# A Minibinder Against CheW, Residue by Residue

The target was the chemotaxis protein CheW from a Bdellovibrionales bacterium.

Target sequence: MGNKEKYICFKLGDELFASPLSKVVEIYQLQDLEPIKKGVSIFLGNFNAGALEIPLLDLAKIVGRKNKTTQHEESCIVIFDLSDGPWGALVENLEGIITFDSSDIQGYSEPDSPIYGKAMGVKNTYKLINPEKMVNKIDRLRWSSNKYQTAS

Starting binder: SLRPIKSLEEAIELLKRGPPVIEGAPALEGLDPDDPDISYQVRPHRAPGDDPDAPPRLVIRITRARRPR

Folding the sequences together gives this model.
């Protein structure tokens, strides 16, 4: 019995990334005319998912790329169900779903980064993102405080 | 004849490159062929403020049975 797990795979620029599918709850099509407010720091703005506003993350900034995440015709919003609630991430191209065995994964860590390793597929290598580490504690508290302010 | 979506990969391709969806169309559903604990639903979605003359956006919802409950 191997430790096989499905991963959602995507591009930011020319780089390939993957996250565990177990953390993904929804994927939204992003239409060309949808306004995405310019964000501050790592936030692109809020995404309205029905009755909730979900923070929309700039993954390119989070993983240390100089260019921000670019909205394309085929861009998608991936909703991660994290320990403190749902967070959205704009991806430039959603590549698909790949199953990796634990033997396909080489672990490493970078300070102040959500990258925790790489997975070797048949043709490509993917940098692994831990979604729980996409937002640091200060930004999580800042967002959580703002989310509950309107109740009063 | 119509067929259900057979995989999450097919649902993703429909979301990225599928034809426009008519409002009111029924949701499409499927089980993951490799993991029967994973199911997914593809449905149209419209948020407040969306252009009413544009087709609704598609959303994929992924549901899984959790062993520890």

Every structure here was computed, and so was every binding effect: these are predictions, not measurements.

## Helix 1 and strand 3 against K6, E26 and Q29

The first mutant of the starting binder carried R17->K/D34->N/V59->I. Predicted binding after these mutations was much weaker. In the starting design, R17 on helix 1 formed a salt bridge with the target's E74, D34 in a loop paired with the target's K6, and V59 on strand 3 lay against the target's E26 and Y28. K17 and N34 kept only faint contact with their partners, and I59 kept Y28 but lost E26. One likely factor is that asparagine has no charge to offer K6. The starting design remained the running best.

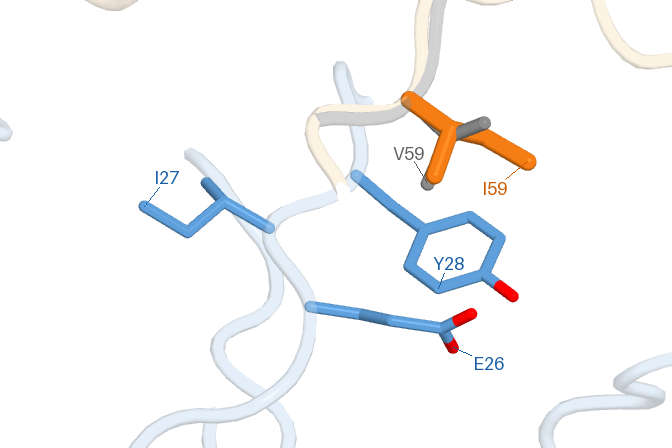
V59->I beside the target's E26, I27 and Y28, with the old side chain in gray, the new one in orange and the target's residues in blue. In every panel, a dashed line is a polar contact in that particular model; the discussion ignores those that don't recur across predictions.

Next came D51->S/V59->N/R61->K, again on the starting design. With these mutations in place, binding was predicted to fall. D51 sits in a loop and had no steady contact with the target before or after. N59 still touched Y28 but not E26. R61, on strand 3, had both lain against E26 and formed a salt bridge with it; K61 kept the contact without the salt bridge. The weakened pairing with E26 probably contributed, though polar N59 arrived in the same mutant. The starting design stayed in place.

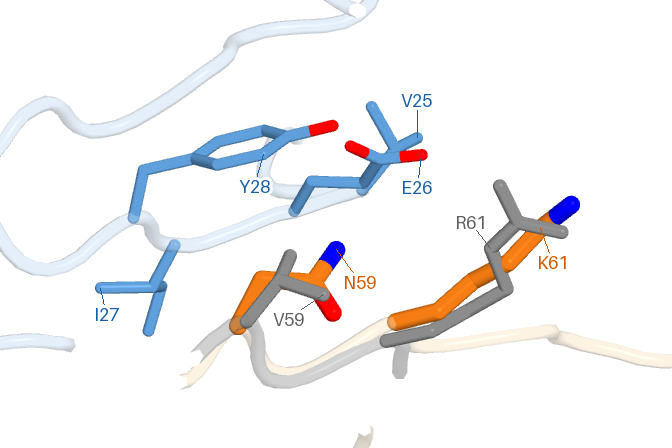
V59->N and R61->K near the target's V25, E26, I27 and Y28.

The third mutant combined I38->P/D51->E/L58->M. Next to the running best, it was predicted to bind the target much worse. Positions 38, on strand 2, and 51 made no steady contact in either version. M58, on strand 3, kept the backbone hydrogen bonds that L58 had made to the target's Q29. What vanished lay elsewhere: the salt bridges from R17 to E74 and from D34 to K6. Proline fits poorly within a strand, so P38 may have disturbed the binder's own fold, but that is only an inference. None of the three mutations was kept.

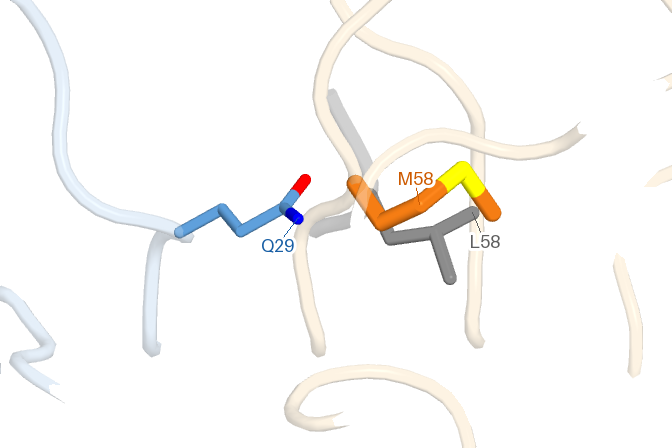
L58->M beside the target's Q29.

L15->T/R64->P touched both ends of the interface. The binder bearing this pair was predicted to stick to the target much worse than the running best. L15, on helix 1, had nestled among the target's I27, Y28, Q29 and C76, with its backbone hydrogen-bonded to Q29. R64, near the end of strand 3, had reached the backbone of L21 with its side chain and rested on S22. The mutant could not be placed reliably on the target, so no new contacts can be read. Threonine is smaller and more polar than leucine, which probably suits that greasy pocket less well, but R64->P may have done as much harm. The starting design was retained.

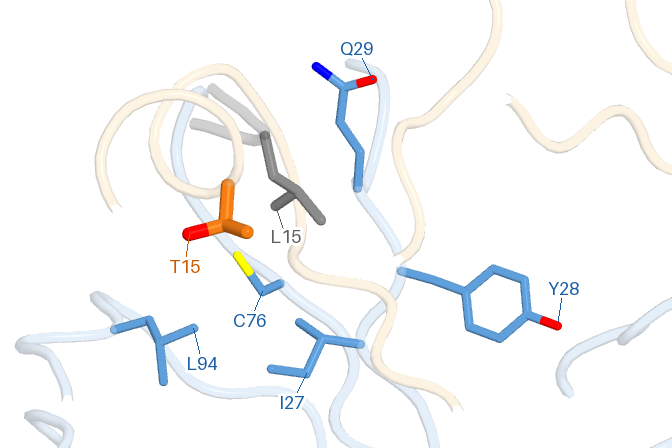
L15->T, laid onto the earlier design's pose, near the target's I27, Y28, Q29, C76 and L94.

## The Q29 edge and the helix face

R43->K/R57->F was tried next. Binding after these mutations was predicted to be weaker. R43, on strand 2, had only brushed the target's E26, and K43 lost even that. R57, on strand 3, had used its side chain to hydrogen-bond the backbone of Q29 while lying against Q31. F57 touched Q29, L30 and Q31 but gave up the hydrogen bond, which a phenylalanine side chain cannot make; this may explain part of the drop. On helix 1, E9 also lost its contact with the target's I97. Neither mutation was carried forward.

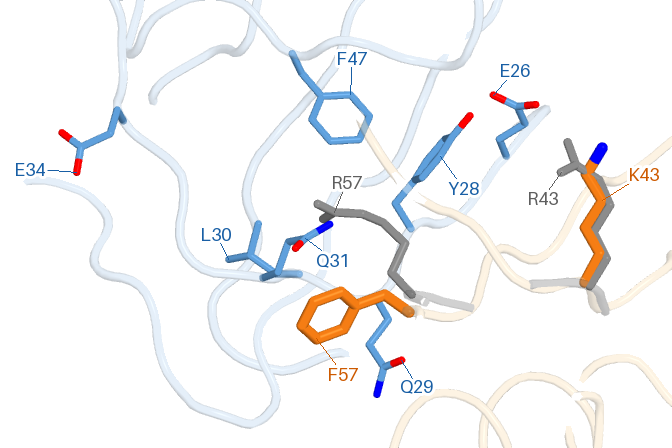
R57->F and R43->K near the target's E26, Y28, Q29, L30, Q31, E34 and F47.

The following mutant held G30->A/L58->A. With both in place, predicted binding fell. G30, on strand 1, had no steady contact with the target, and neither did A30. A58 kept its backbone hydrogen bonds to Q29. The losses were on helix 1: L8 let go of L21, while E9 and I12 let go of I97. D32 gained contact with K6. The helix seems to have settled less snugly, but the contacts do not show which mutation was responsible. The starting design still led.

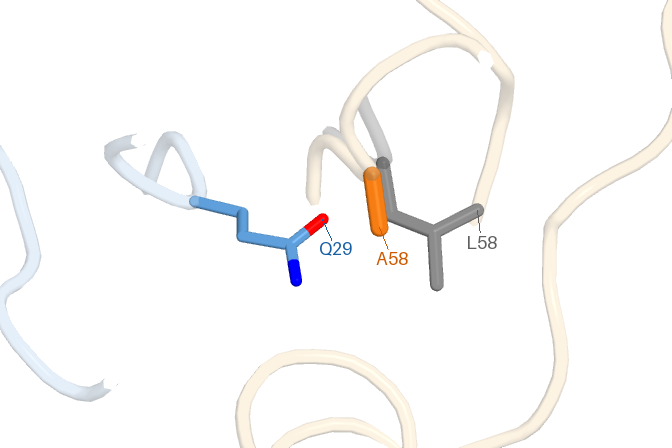
L58->A beside the target's Q29.

I12->V/L15->F/H45->W changed three contact residues together. Next to the running best, this variant was predicted to bind the target about equally well. V12 held L94 and I97 and added G96. F15 exchanged C76 for L94 and lost its backbone hydrogen bond to Q29. On strand 2, H45 had touched only Y28; W45 covered Y28 and F47 and hydrogen-bonded the backbone of Q29. E9 gained a salt bridge with K6, and R57 gained one with the target's D32 plus contact with L33. Against that, K16 lost its hydrogen bond to the backbone of L94, R17 its salt bridge with E74, and V59 its contact with E26. Gains and losses may simply have offset each other. With no clear advance, the starting design was kept.

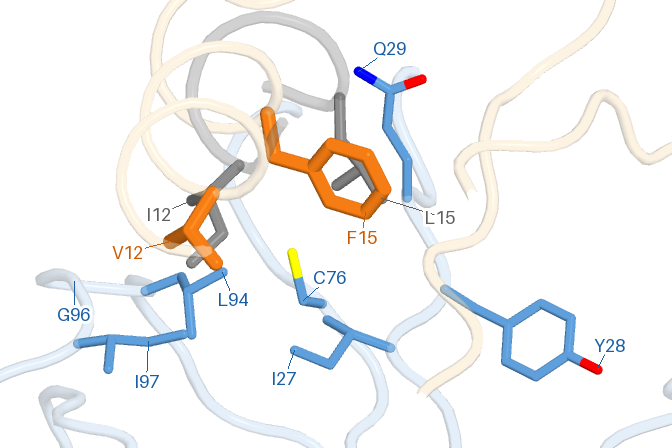
L15->F and I12->V near the target's I27, Y28, Q29, C76, L94, G96 and I97.

Strand 3 was altered again in I38->E/R57->T/L58->S. The binder bearing these mutations was predicted to stick to the target much worse than the running best. No dependable pose emerged, so the fate of R57's hydrogen bond to the backbone of Q29 cannot be read directly. Threonine is shorter than arginine and uncharged, so it probably could not replace that reach. E38 and S58 changed at the same time and cannot be cleared or blamed. All three mutations were dropped.

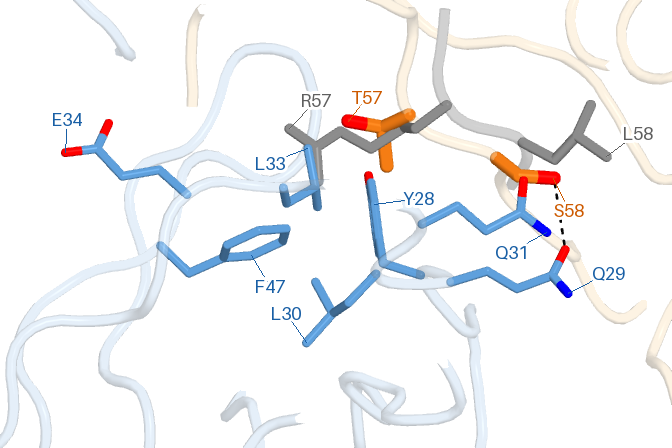
R57->T and L58->S near the target's Y28, Q29, L30, Q31, L33, E34 and F47.

L15->M/R61->I paired the helix pocket with the E26 contact. Predicted binding after these mutations was much weaker. The model lost its grip on where the binder sat, leaving no contacts to compare. Isoleucine has no charge with which to answer E26, a plausible cause, although M15 also replaced a leucine that had filled the space beside I27, Y28, Q29 and C76. The starting design was still the running best.

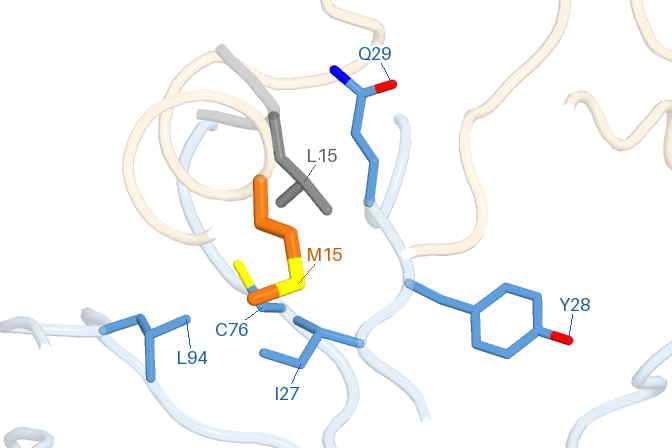
L15->M, laid onto the earlier design's pose, near the target's I27, Y28, Q29, C76 and L94.

## Strand 2 beside Y28 and F47

E9->D/D37->R/H45->W was also built on the starting design. With these mutations in place, binding was predicted to rise. D9 kept contact with I97 and added a side-chain hydrogen bond to its backbone. R37, in a loop, touched nothing steadily, just like D37. W45 lay against both Y28 and F47, where H45 had reached only Y28. The binder's A47 gained contact with L33, and R57 gained a salt bridge with the target's D32 while leaving Q31. V59 and R61 no longer lay against E26, though R61 kept its salt bridge. The broad aromatic face of tryptophan probably helped, but the three mutations were not separated. All three were carried forward in a new running best.

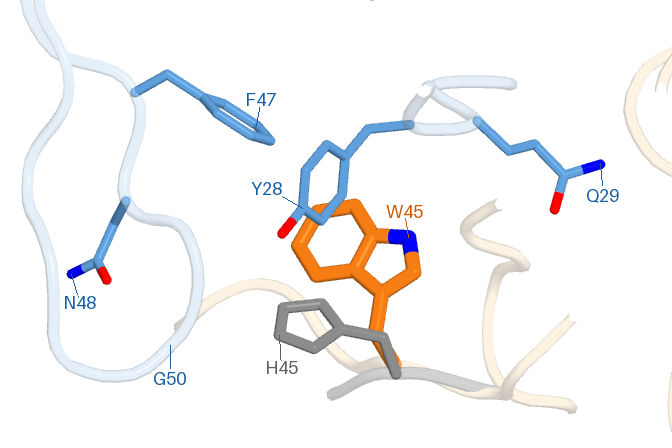
H45->W near the target's Y28, Q29, F47, N48 and G50.

The first mutant on that background was R61->E/R64->Q. Next to the running best, it was predicted to bind the target much worse. R61 had held a salt bridge with E26, and R64's side chain had hydrogen-bonded the backbone of L21 and V24 while touching S22. The mutant had no trustworthy placement. Glutamate at 61 would set one negative charge against another, a likely source of trouble, though Q64 may have added to it. The running best did not change.

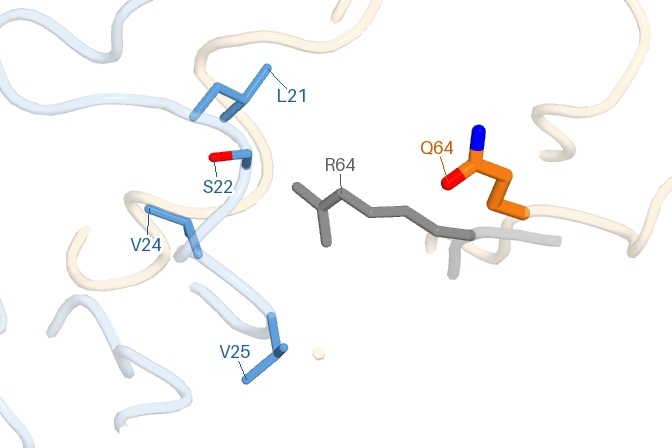
R64->Q, laid onto the earlier design's pose, near the target's L21, S22, V24 and V25.

W45->L/V59->F/I62->Y then replaced three hydrophobic contact residues. The binder bearing them was predicted to stick to the target much worse than the running best. Before the change, W45 covered Y28 and F47, V59 touched Y28, and I62 sat against V24 and V25 while its backbone bonded to that of V25. Again the pose was too uncertain to interpret. The larger rings at 59 and 62 may not have fitted beside the target strand, while L45 gave up an aromatic surface; the shares cannot be divided. W45, V59 and I62 were retained.

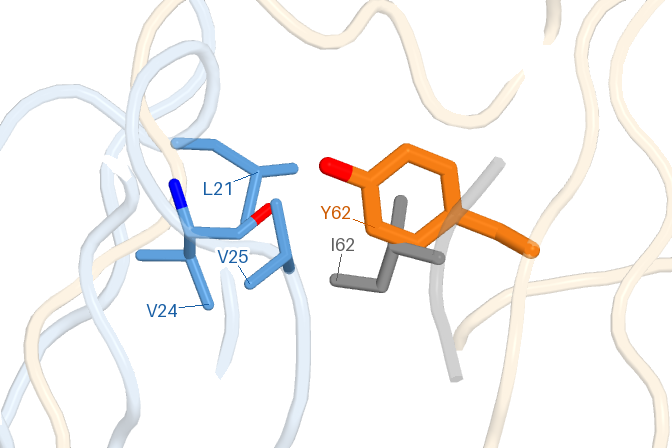
I62->Y, laid onto the earlier design's pose, near the target's L21, V24 and V25.

## The ends of helix 1 and strand 3

K16->M/R64->P came next. Predicted binding after these mutations was weaker. K16, on helix 1, had hydrogen-bonded the target's N93 and the backbone of L94; M16 kept only its contact with L94. P64 lost everything R64 had made with L21, S22 and V24. D9 also lost its contacts with I97, and R17 its salt bridge with E74, while R61 regained contact with E26. Neither new side chain can form the hydrogen bonds of the one it replaced, which probably accounts for some of the loss. Both mutations were discarded.

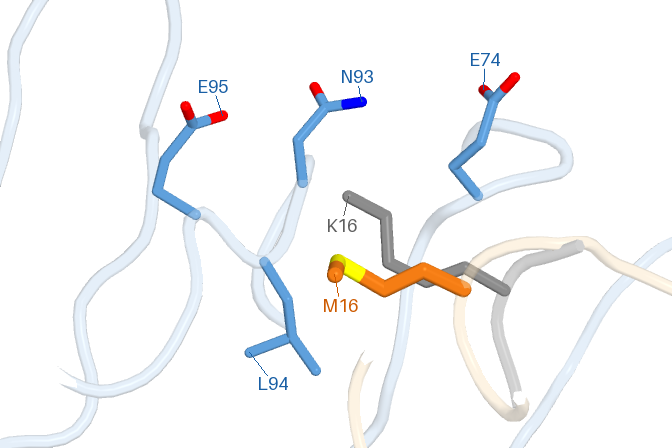
K16->M near the target's E74, N93, L94 and E95.

The next mutant was I12->R/P48->D/I62->M. With these in place, binding was predicted to fall sharply. I12 had sat against L94, G96 and I97, the binder's P48 had touched the target's N48, and I62 had covered V24 and V25. The mutant's position on the target could not be settled. A charged arginine is a poor match for the greasy surface around L94 and I97, so R12 is a reasonable suspect, but not the only one. The running best held.

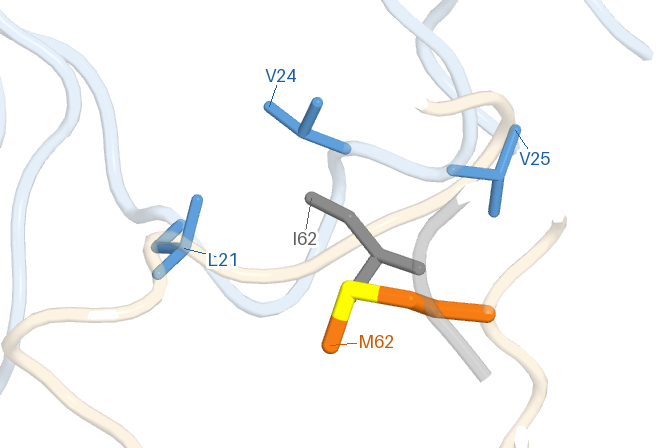
I62->M, laid onto the earlier design's pose, near the target's L21, V24 and V25.

R17->Y/L58->S followed. Next to the running best, this variant was predicted to bind the target better. Y17 gave up the salt bridge with E74 and kept only a slight touch. S58 made the same contacts as L58: backbone hydrogen bonds to Q29 and contact with its side chain. The listed contacts therefore do not explain the gain, and nothing shows which mutation produced it. Both joined D9, R37 and W45 in the new running best.

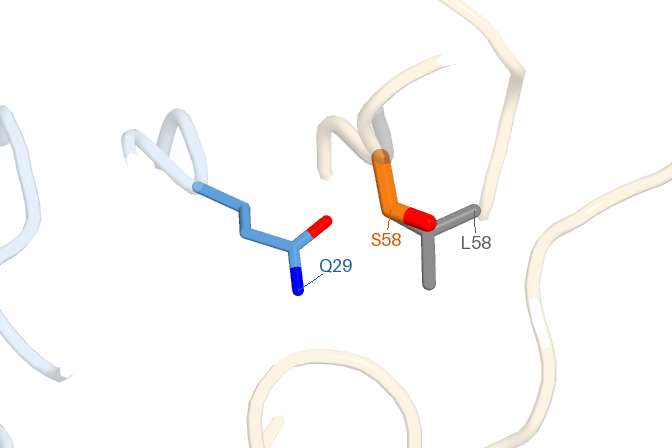
L58->S beside the target's Q29.

S58->L/I60->L restored leucine at 58 and changed its neighbor on strand 3. The binder bearing this pair was predicted to stick to the target worse than the running best. L58 kept the backbone hydrogen bonds to Q29 but not the additional contact. L60 matched I60, with its backbone paired to I27 and its side chain against the same residue. Farther away, A47 and R57 lost contact with L33, and I62 with V24, while K16 gained contact with L94 and R61 with E26. Leucine and isoleucine differ in shape, so a small shift of the strand is possible. S58 and I60 stayed.

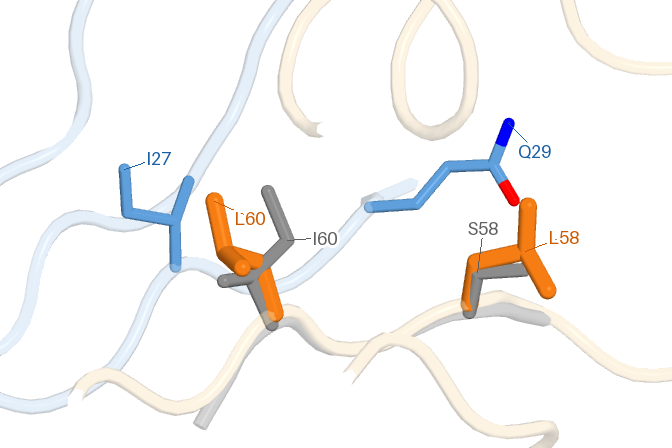
S58->L and I60->L near the target's I27 and Q29.

R61->M/R64->A removed both arginines near the end of strand 3. Predicted binding after these mutations was much weaker. R61 had paired with E26, and R64 had bonded the backbone of L21 and V24 and touched S22. No reliable pose remained to show what replaced those contacts. The loss of two positive charges, one of them facing E26, probably mattered. Both arginines were kept.

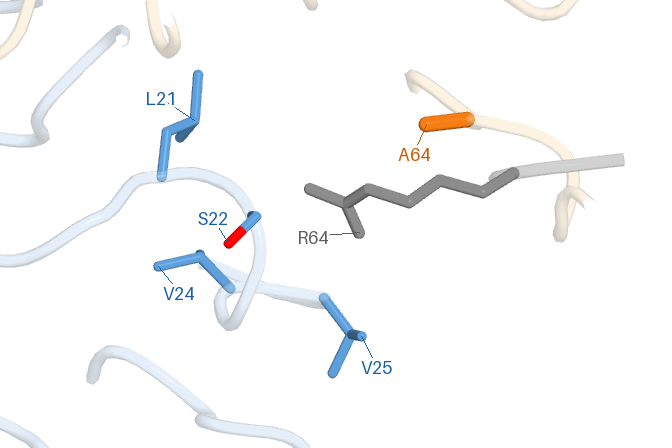
R64->A, laid onto the earlier design's pose, near the target's L21, S22, V24 and V25.

L15->F/I38->L/S58->L returned to the helix pocket. With these mutations in place, binding was predicted to fall. F15 kept its neighbors I27 and Q29, along with the backbone hydrogen bond to Q29, and added Y28 and C76. L38 only grazed L21, and L58 preserved the contacts of S58. Yet K16 lost its hydrogen bond to N93, and R64 lost the one to the backbone of V24. The bulkier ring may have filled the pocket at the expense of polar contacts nearby. The running best was unchanged.

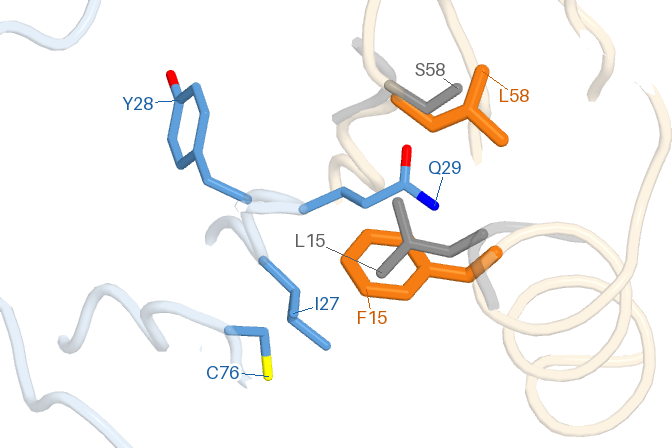
L15->F and S58->L near the target's I27, Y28, Q29 and C76.

## The finished interface

The best design overall therefore carried E9->D, R17->Y, D37->R, H45->W and L58->S, and was predicted to bind better than the starting binder.

Final binder: SLRPIKSLDEAIELLKYGPPVIEGAPALEGLDPDDPRISYQVRPWRAPGDDPDAPPRSVIRITRARRPR

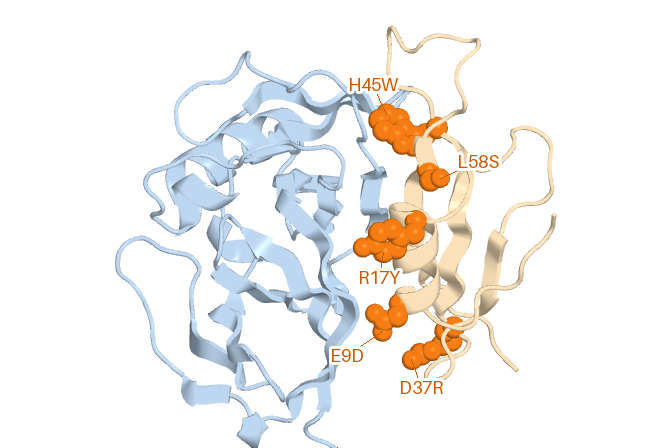
The whole final complex, with the target in pale blue, the binder in pale orange and the side chains that differ from the start as orange spheres.

## What CheW wants from a binder

The predictions favor a strand whose backbone pairs with the target's I27 and V25 and bonds to Q29, carried by positions 58, 60 and 62. Serine at 58 belonged to the best design, but it also appeared in a much weaker mutant, so its value depends on context or on its companions. I60 and I62 are best left alone on present evidence, as is V59: every replacement there came in a weaker mutant, though never by itself.

Helix 1 should present hydrophobic side chains. Position 12 accepted valine in a mutant that held level, but arginine came with a large loss. Leucine is the safest choice at 15; phenylalanine gave mixed results, and threonine and methionine both accompanied large losses. K16 is worth keeping for its hydrogen bonds to N93 and L94, while the salt bridge from R17 to E74 appears dispensable.

Near Y28 and F47, a tryptophan at 45 is favored over leucine, and probably over histidine. Arginines suit positions 57, 61 and 64, where they meet D32, E26 and exposed backbone respectively; every substitution tried at these sites came in a weaker mutant. Acidic residues at 32 and 34 suit K6. The things to avoid are a negative or neutral side chain facing E26, a charge against L94 and I97, and the loss of side chains that bond the target's backbone. Because mutations were always made in groups, each of these lessons remains a lead to test one residue at a time.